The target is the ribonuclease P protein component from Azoarcus sp.

Target sequence: MTDPAGADERFLGAHRLHKTDEFSSVFAFRRALRGRYFMLHYRPNALTTARLGVVVAKKLAKRANVRNLVKRIARERFRRQRTVLPAHDLIVRLHAPVTEASRAALNQDLLQLFGRLPQT

Starting nanobody (VHH), numbered sequentially along the chain: QVQLVETGGGLVQPGGSLRLSCTASGYTISEYASSWVRQAPGKGLEWLSGISGGSGNTYYVDSVKGRFTISRDNAKNTLYLQMNSLQPDDTAVYFCARLTLDADTIMFDYWGQGTQVTVSS

Here is the predicted structure of the unmutated complex.
């Protein structure tokens, strides 16, 4: 069923933010990059890997399938790039409506944001 | 039904103080993390401060640390933001928001109508 022999691009529990305190800690650091649809908040961590949290305001994505799409796109982009990202706690936050955004536009927005992260 | 109602905004001179209140109904405020967020004219939303559910750990952005204090009165089901040493740059609509963690996603699933704070001579 599960294939543990996958590439380093797997999205594991150790690569996720799990508690609201962890999200608040990143927000309080106040470093962010602004994209068309997403904000990328970041804070250096003391770990060996980047970690991802996702924030979606319900007013910006009222339908559950849209929220799930946003989460999946953010997780997939992060998973593909995790091993080359700096060791930061990261929050991908939706800040604009996505009712007319294509999957490709959302993915490109995140690609640009991850590429702009400052190196340690 | 879940509702959040902000009050306490107004006009104040630079250097002044205001205390914002956010009264929750339909849920127990201490069971969820809460945040204060503001929106200045023509700007996007800016997260300012948060308080965790249960333990009450508090968090602030540097620009308000030492000037603003988030607190919670569980008996009144009310969140507060004490704002001191206010400056014109603090002019904004202030919202309180409830945070919900769904798996690995945070949602601001409820927030109020906002209360206007204007800092001007």
């Amino acid at each position: 069923m599960t294939d543990p022999a996958g590439a380093d691009e797997r999205f594991l529990g150790a690569h996720r933010l799990h508690k609201t305190d962890e999200f608040s800690s990143v927000f309080a650091f106040r470093r962010a990059l602004r994209g068309r649809y997403f904000m990328l908040h970041y804070r250096p961590n003391a770990l060996t890997t980047a970690r991802l949290g996702v924030v979606v305001a319900k007013k910006l994505a009222k339908r559950a399938n849209v929220r799930n799409l946003v989460k999946r796109i953010a997780r997939e982009r992060f998973r593909r790039q995790r091993t080359v990202l700096p060791a930061h706690d990261l929050i991908v936050r939706l800040h604009a409506p996505v009712t007319e955004a294509s999957r490709a536009a959302l993915n490109q927005d995140l690609l640009q944001l991850f590429g702009r992260l400052p190196q340690t | 039904q879940v509702q959040l109602v902000e009050t306490g905004g107004g006009l104040v001179q630079p250097g002044g103080s205001l205390r914002l209140s956010c009264t929750a109904s339909g849920y127990t405020i201490s069971e969820y993390a809460s945040s204060w967020v503001r929106q200045a004219p023509g700007k996007g939303l800016e997260w300012l401060s948060g308080i965790s559910g249960g333990s009450g750990n508090t968090y602030y952005v540097d620009s308000v640390k030492g000037r603003f204090t988030i607190s919670r009165d569980n008996a009144k089901n009310t969140l507060y933001l004490q704002m001191n040493s206010l400056q014109p740059d603090d002019t904004a609509v202030y919202f309180c928001a409830r945070l919900t963690l769904d798996a690995d996603t945070i949602m601001f699933d409820y927030w109020g109508q906002g209360t206007q704070v204007t800092v001007s001579s």

Every structure here, and every rise, fall or lack of change in binding, is a computational estimate rather than a measurement.

The first candidate carries Tyr59Arg in CDR2, and computed binding goes down relative to the starting design. The tyrosine lies against Asp21, Ser24 and Ser25 on a target helix, whereas the arginine variant has no reliable bound position. Arginine could in principle pair with Asp21, but the broad ring seems to suit this surface better.

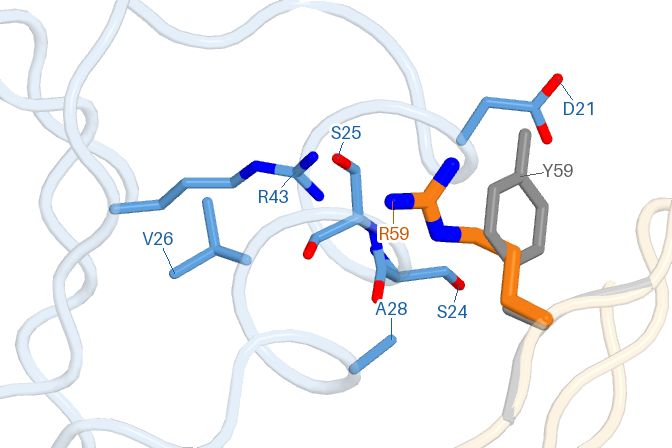
Tyr59Arg overlaid on the earlier pose near target Asp21, Ser24 and Ser25, with the old side chain gray, the new one orange and target residues blue. Throughout, dashed lines are the polar contacts of just the one model drawn; the discussion ignores those that don't recur across predictions.

Leu101Thr, in CDR3, lowers predicted affinity. Leucine rests against the target's His18 and Phe23, and with threonine the placement becomes uncertain. A shorter, more polar side chain probably covers those rings poorly.

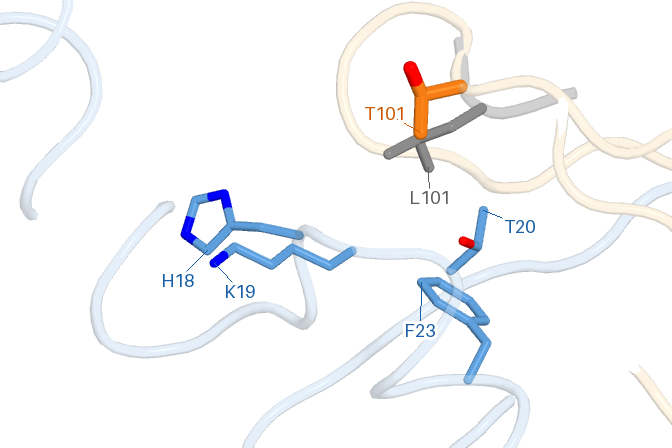
Leu101Thr beside target His18 and Phe23.

With Thr105Val, also in CDR3, the modelled interface deteriorates. Threonine touches target Val54 and Lys71, while valine yields no dependable complex. The two are nearly the same shape, which suggests that the hydroxyl matters.

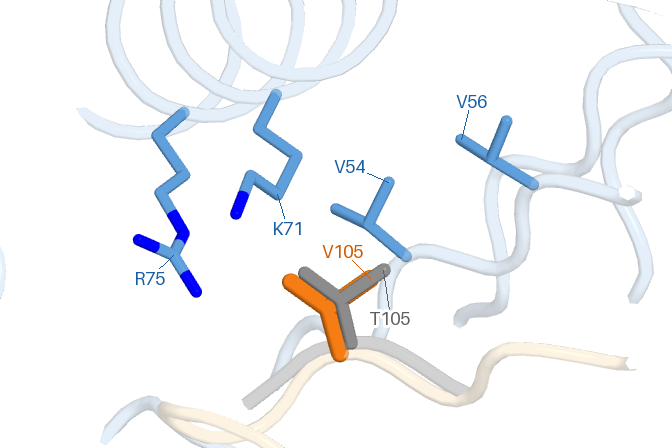
Thr105Val near target Val54, Lys71 and Arg75.

Computed binding goes down with Thr105Gln. The threonine's contacts with target Val54 and Lys71 give way to an uncertain arrangement, so polarity on a longer side chain appears to be no substitute.

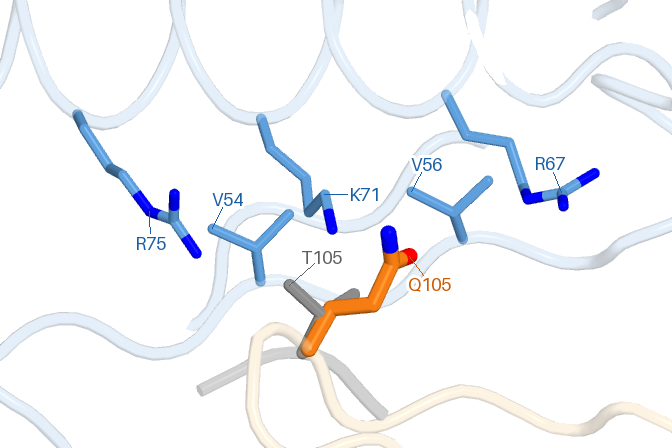
Thr105Gln overlaid on the earlier pose, with target Val54, Arg67 and Lys71.

Thr105Glu gives lower predicted affinity, leaving the starting design as the running best. An acid might seem a natural partner for target Lys71, but this variant cannot be placed reliably. The site may need threonine's compactness more than a complementary charge.

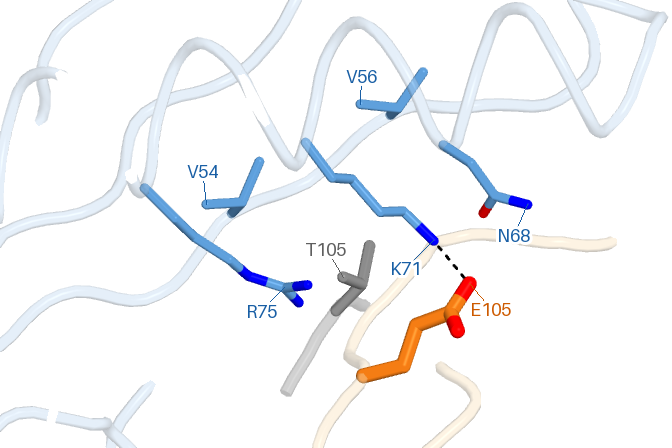
Thr105Glu among target Val54, Lys71 and Arg75.

With Asp104Gly in CDR3, the modelled interface improves, and this candidate becomes the running best. Aspartate forms salt bridges with target Arg16 and Arg75. Glycine gives these up and makes a backbone-to-backbone hydrogen bond with Val54 on a target strand.

Elsewhere, the binder's Ala103 gains a backbone hydrogen bond to target Arg75, and its Met107 and Asp109 gain contacts with target Val56 and Lys58, respectively. Glycine's flexibility plausibly lets the loop settle along the strand, outweighing the lost charge pairs.

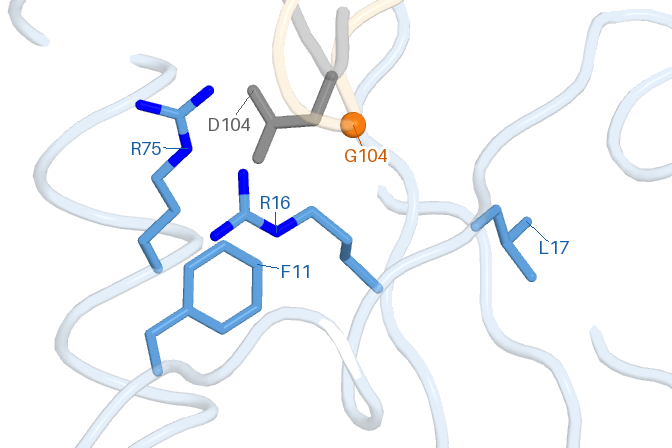
Asp104Gly with target Arg16, Leu17 and Arg75.

Thr105Met, made on that new background, brings computed binding down. Here threonine touches target Val54 and Lys71 and also hydrogen-bonds to Arg75. Methionine keeps the first two contacts and reaches Val56 and Arg67, but loses the hydrogen bond. The binder also loses Gly104's backbone bond and the contacts of Leu101 and Met107 with target Lys19 and Val56, respectively. Together, the swaps at 105 suggest a need for both small size and a hydroxyl.

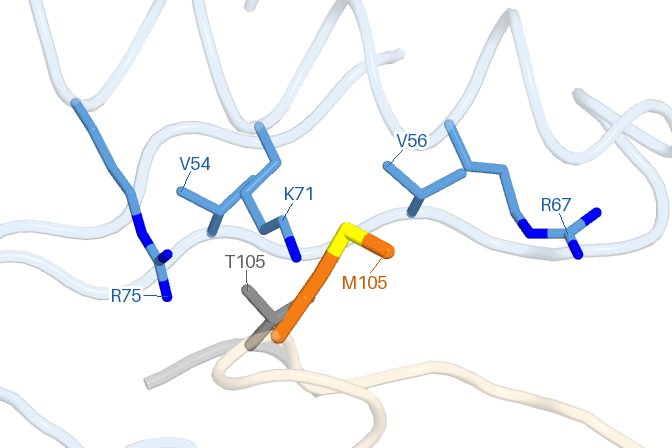
Thr105Met near target Val54, Val56, Arg67, Lys71 and Arg75.

Predicted affinity is far lower with Gly104Ala. Glycine bonds to the backbone of target Val54, whereas the alanine variant has no well-defined binding mode. Since aspartate also trails glycine, the loop may need a conformation or close approach that a side chain hinders.

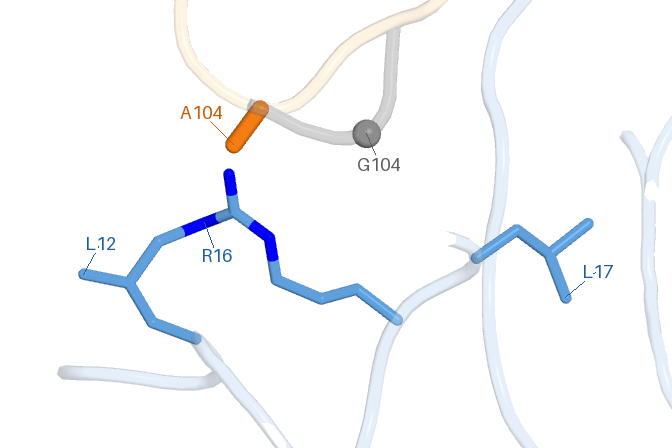
Gly104Ala beside target Leu12, Arg16 and Leu17.

The modelled interface deteriorates with Ala103Gly. Alanine's backbone hydrogen-bonds to target Arg75, while glycine only grazes Arg16 and Arg75. Glycine has the same backbone groups, so the methyl presumably helps by holding the loop in shape. Flexibility that helps at one position can cost at its neighbour.

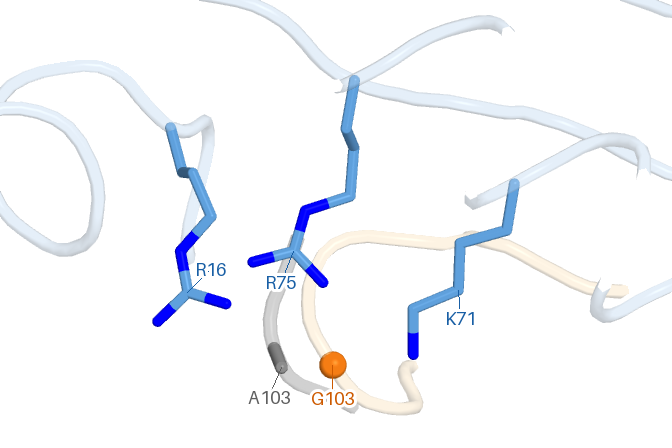
Ala103Gly with target Arg16, Lys71 and Arg75.

Phe108Val in CDR3 sends computed binding sharply down. Phenylalanine covers Val55 and Ala57 on the target strand, and its backbone pairs with those of Val56 and Lys58. Valine leaves the complex uncertain, probably because it is too small to cover that nonpolar patch and support the pairing.

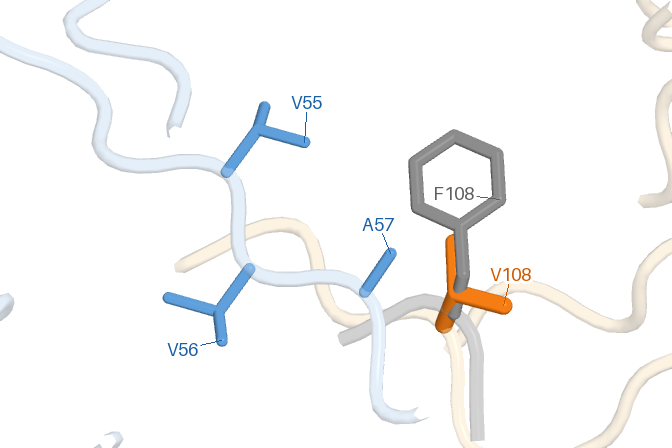
Phe108Val overlaid on the earlier pose along target Val55, Val56 and Ala57.

Leu101Asp makes predicted affinity much lower. In the running best, leucine nestles against target His18, Lys19 and Phe23, but no trustworthy arrangement emerges with aspartate. As with threonine, lost hydrophobic contact is the likely cost, despite the nearby lysine.

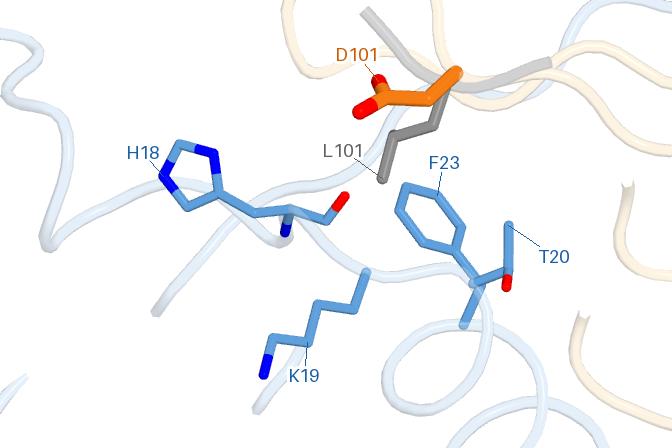
Leu101Asp next to target His18, Lys19 and Phe23.

With Asn57Lys in CDR2, the modelled interface deteriorates severely. Asparagine hydrogen-bonds to target Asp21. Lysine offers that acid an opposite charge, yet the variant has no clear docking position, so the reach and geometry of the short amide may matter more.

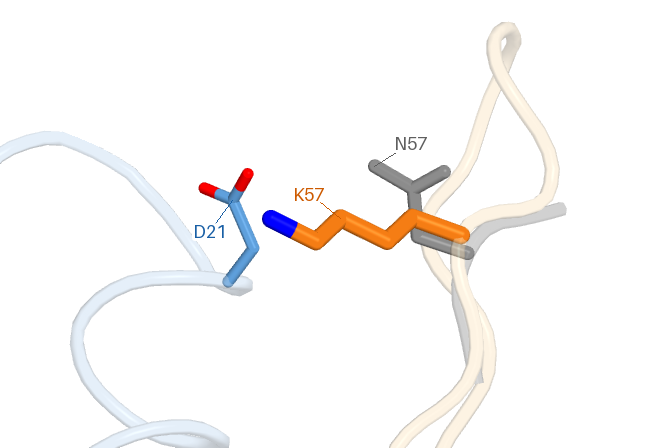
Asn57Lys beside target Asp21.

Computed binding falls steeply with Tyr59Val. In the running best, tyrosine hydrogen-bonds to target Asp21 while lying across Asp21, Ser24 and Ser25. Valine, like arginine, gives no reliable placement, which points to the value of a flat ring tipped with a hydroxyl.

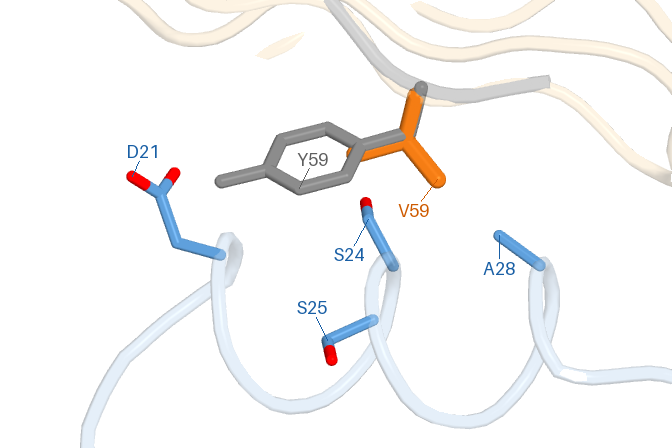
Tyr59Val overlaid on the earlier pose by target Asp21, Ser24 and Ser25.

The CDR3 swap Met107Asp lowers predicted affinity. Methionine lies against target Val56, Lys58 and Arg67, and aspartate trades these contacts for a salt bridge with Lys71. The binder's Ile106 and Phe108 both lose backbone bonds to target Val56, and Phe108 loses contact with target Ala57. The new charge pair seems to come at the expense of strand pairing.

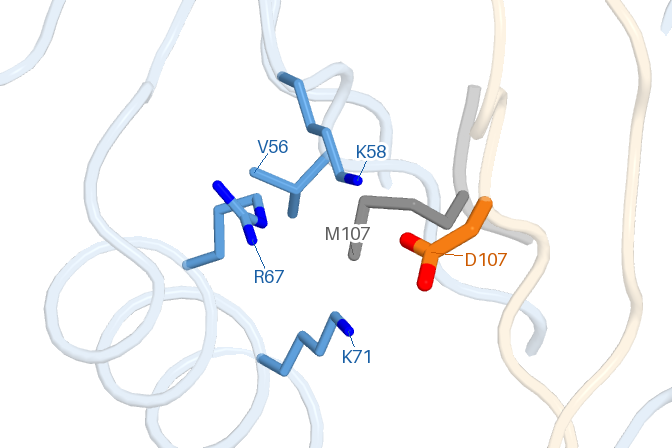
Met107Asp among target Val56, Lys58, Arg67 and Lys71.

Asn57His produces a large drop in computed binding. Asparagine's hydrogen bond to target Asp21 gives way to a poorly determined complex. Histidine can also form hydrogen bonds, but like lysine it may be too large to make this one comfortably.

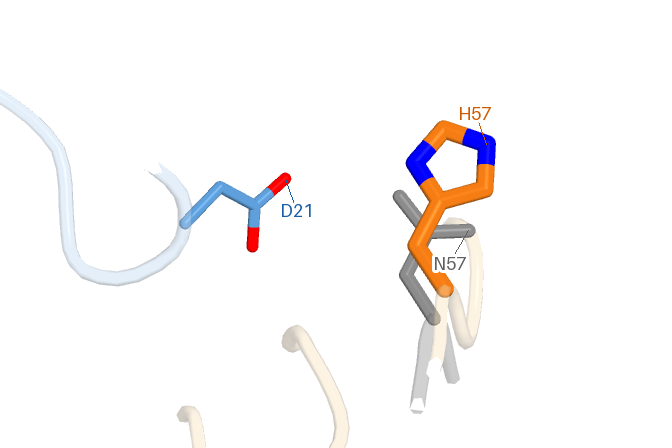
Asn57His beside target Asp21.

Predicted affinity is higher with Ile106Leu in CDR3, which joins Asp104Gly in the running best. Both isomers contact target Thr20, Phe23 and Val55 and pair with the backbone of Val54 and Val56. Meanwhile, binder Tyr59 loses its contact with target Ser25. Leucine's branching may fit better between helix and strand, but the contacts do not explain the gain.

Before settling on that background, though, note the candidate tested just ahead of it: Ile106Trp.

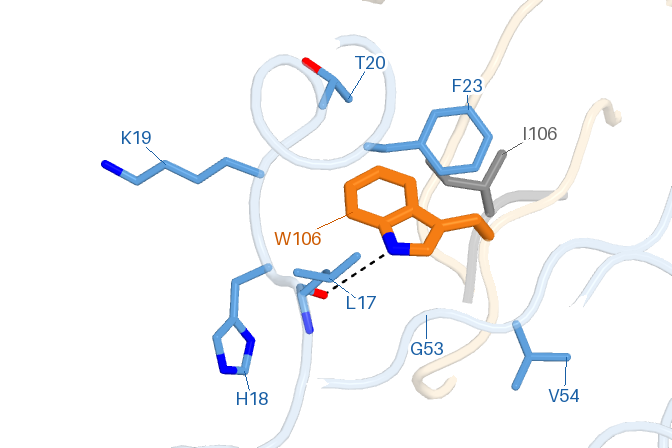
Ile106Trp near target Thr20, Phe23 and Val54.

With Ile106Trp, the modelled interface deteriorates greatly against the design carrying only Asp104Gly. Isoleucine sits among target Thr20, Phe23 and Val55, while the tryptophan variant cannot be positioned with confidence. Its bulky rings probably overfill the space, and the swap is not carried forward.

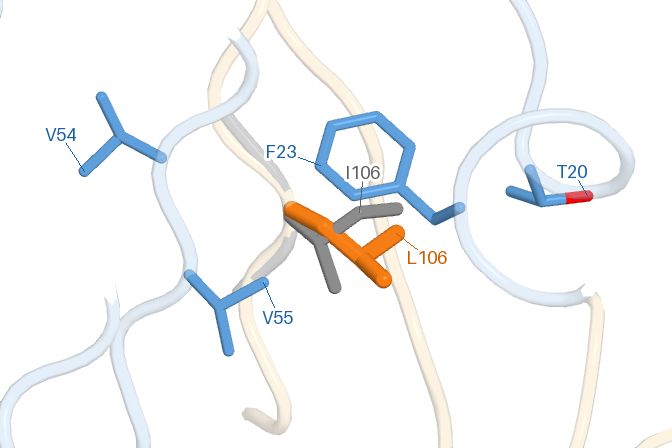
Ile106Leu with target Thr20, Phe23, Val54 and Val55.

Computed binding goes up with Leu99Met in CDR3, added to the design with Gly104 and Leu106, and the swap is kept. Leucine has no consistent target contact, and methionine only brushes Thr20 and Ser24. However, binder Tyr59 regains target Ser25, and binder Phe108 now reaches target Phe27. The benefit may therefore be indirect, through the seating of nearby side chains.

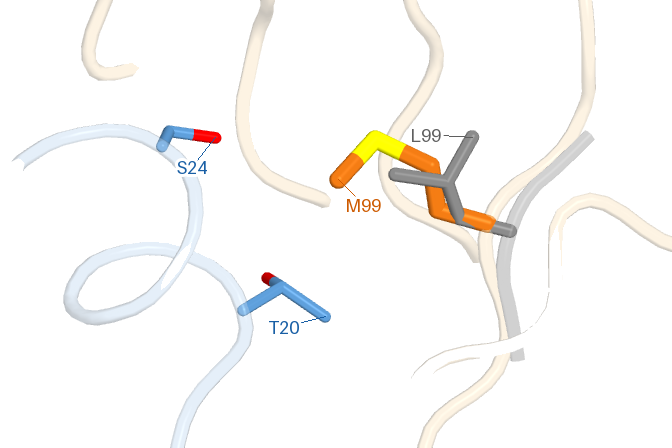
Leu99Met near target Thr20 and Ser24.

The best design overall combines Leu99Met, Asp104Gly and Ile106Leu, and its predicted affinity is far higher than that of the start.

Final sequence: QVQLVETGGGLVQPGGSLRLSCTASGYTISEYASSWVRQAPGKGLEWLSGISGGSGNTYYVDSVKGRFTISRDNAKNTLYLQMNSLQPDDTAVYFCARMTLDAGTLMFDYWGQGTQVTVSS

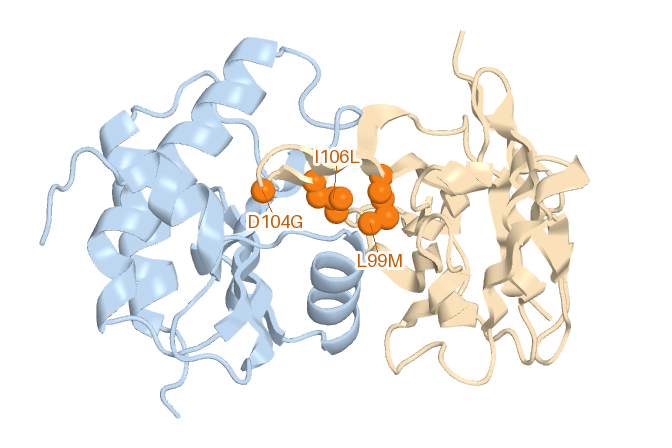
The whole final complex, with the target pale blue, the binder pale orange and the Leu99Met, Asp104Gly and Ile106Leu side chains as orange spheres.

The predictions favor a CDR3 whose backbone pairs with the target from Val54 to Lys58, through binder positions 104, 106 and 108. They prefer glycine at 104, flanked by alanine at 103 and threonine at 105, both hydrogen-bonded to target Arg75. The surrounding binder side chains do best when hydrophobic and suitably sized: leucine at 101 and 106, phenylalanine at 108, and methionine at 107 and the more peripheral 99.

Against the target helix bearing Asp21, they favor the binder's short Asn57 amide and Tyr59 ring. The framework adds contacts that no swap tests, including Trp47 against target Phe27, Glu46 paired with target Arg30, and Trp111 against target Lys59.

The models argue against extra bulk at binder positions 57 and 104 to 106, and against trimming 59, 101, 103 or 108. They also discourage adding a charge merely because an opposite one is near, since shape and backbone pairing appear to count for more on this target.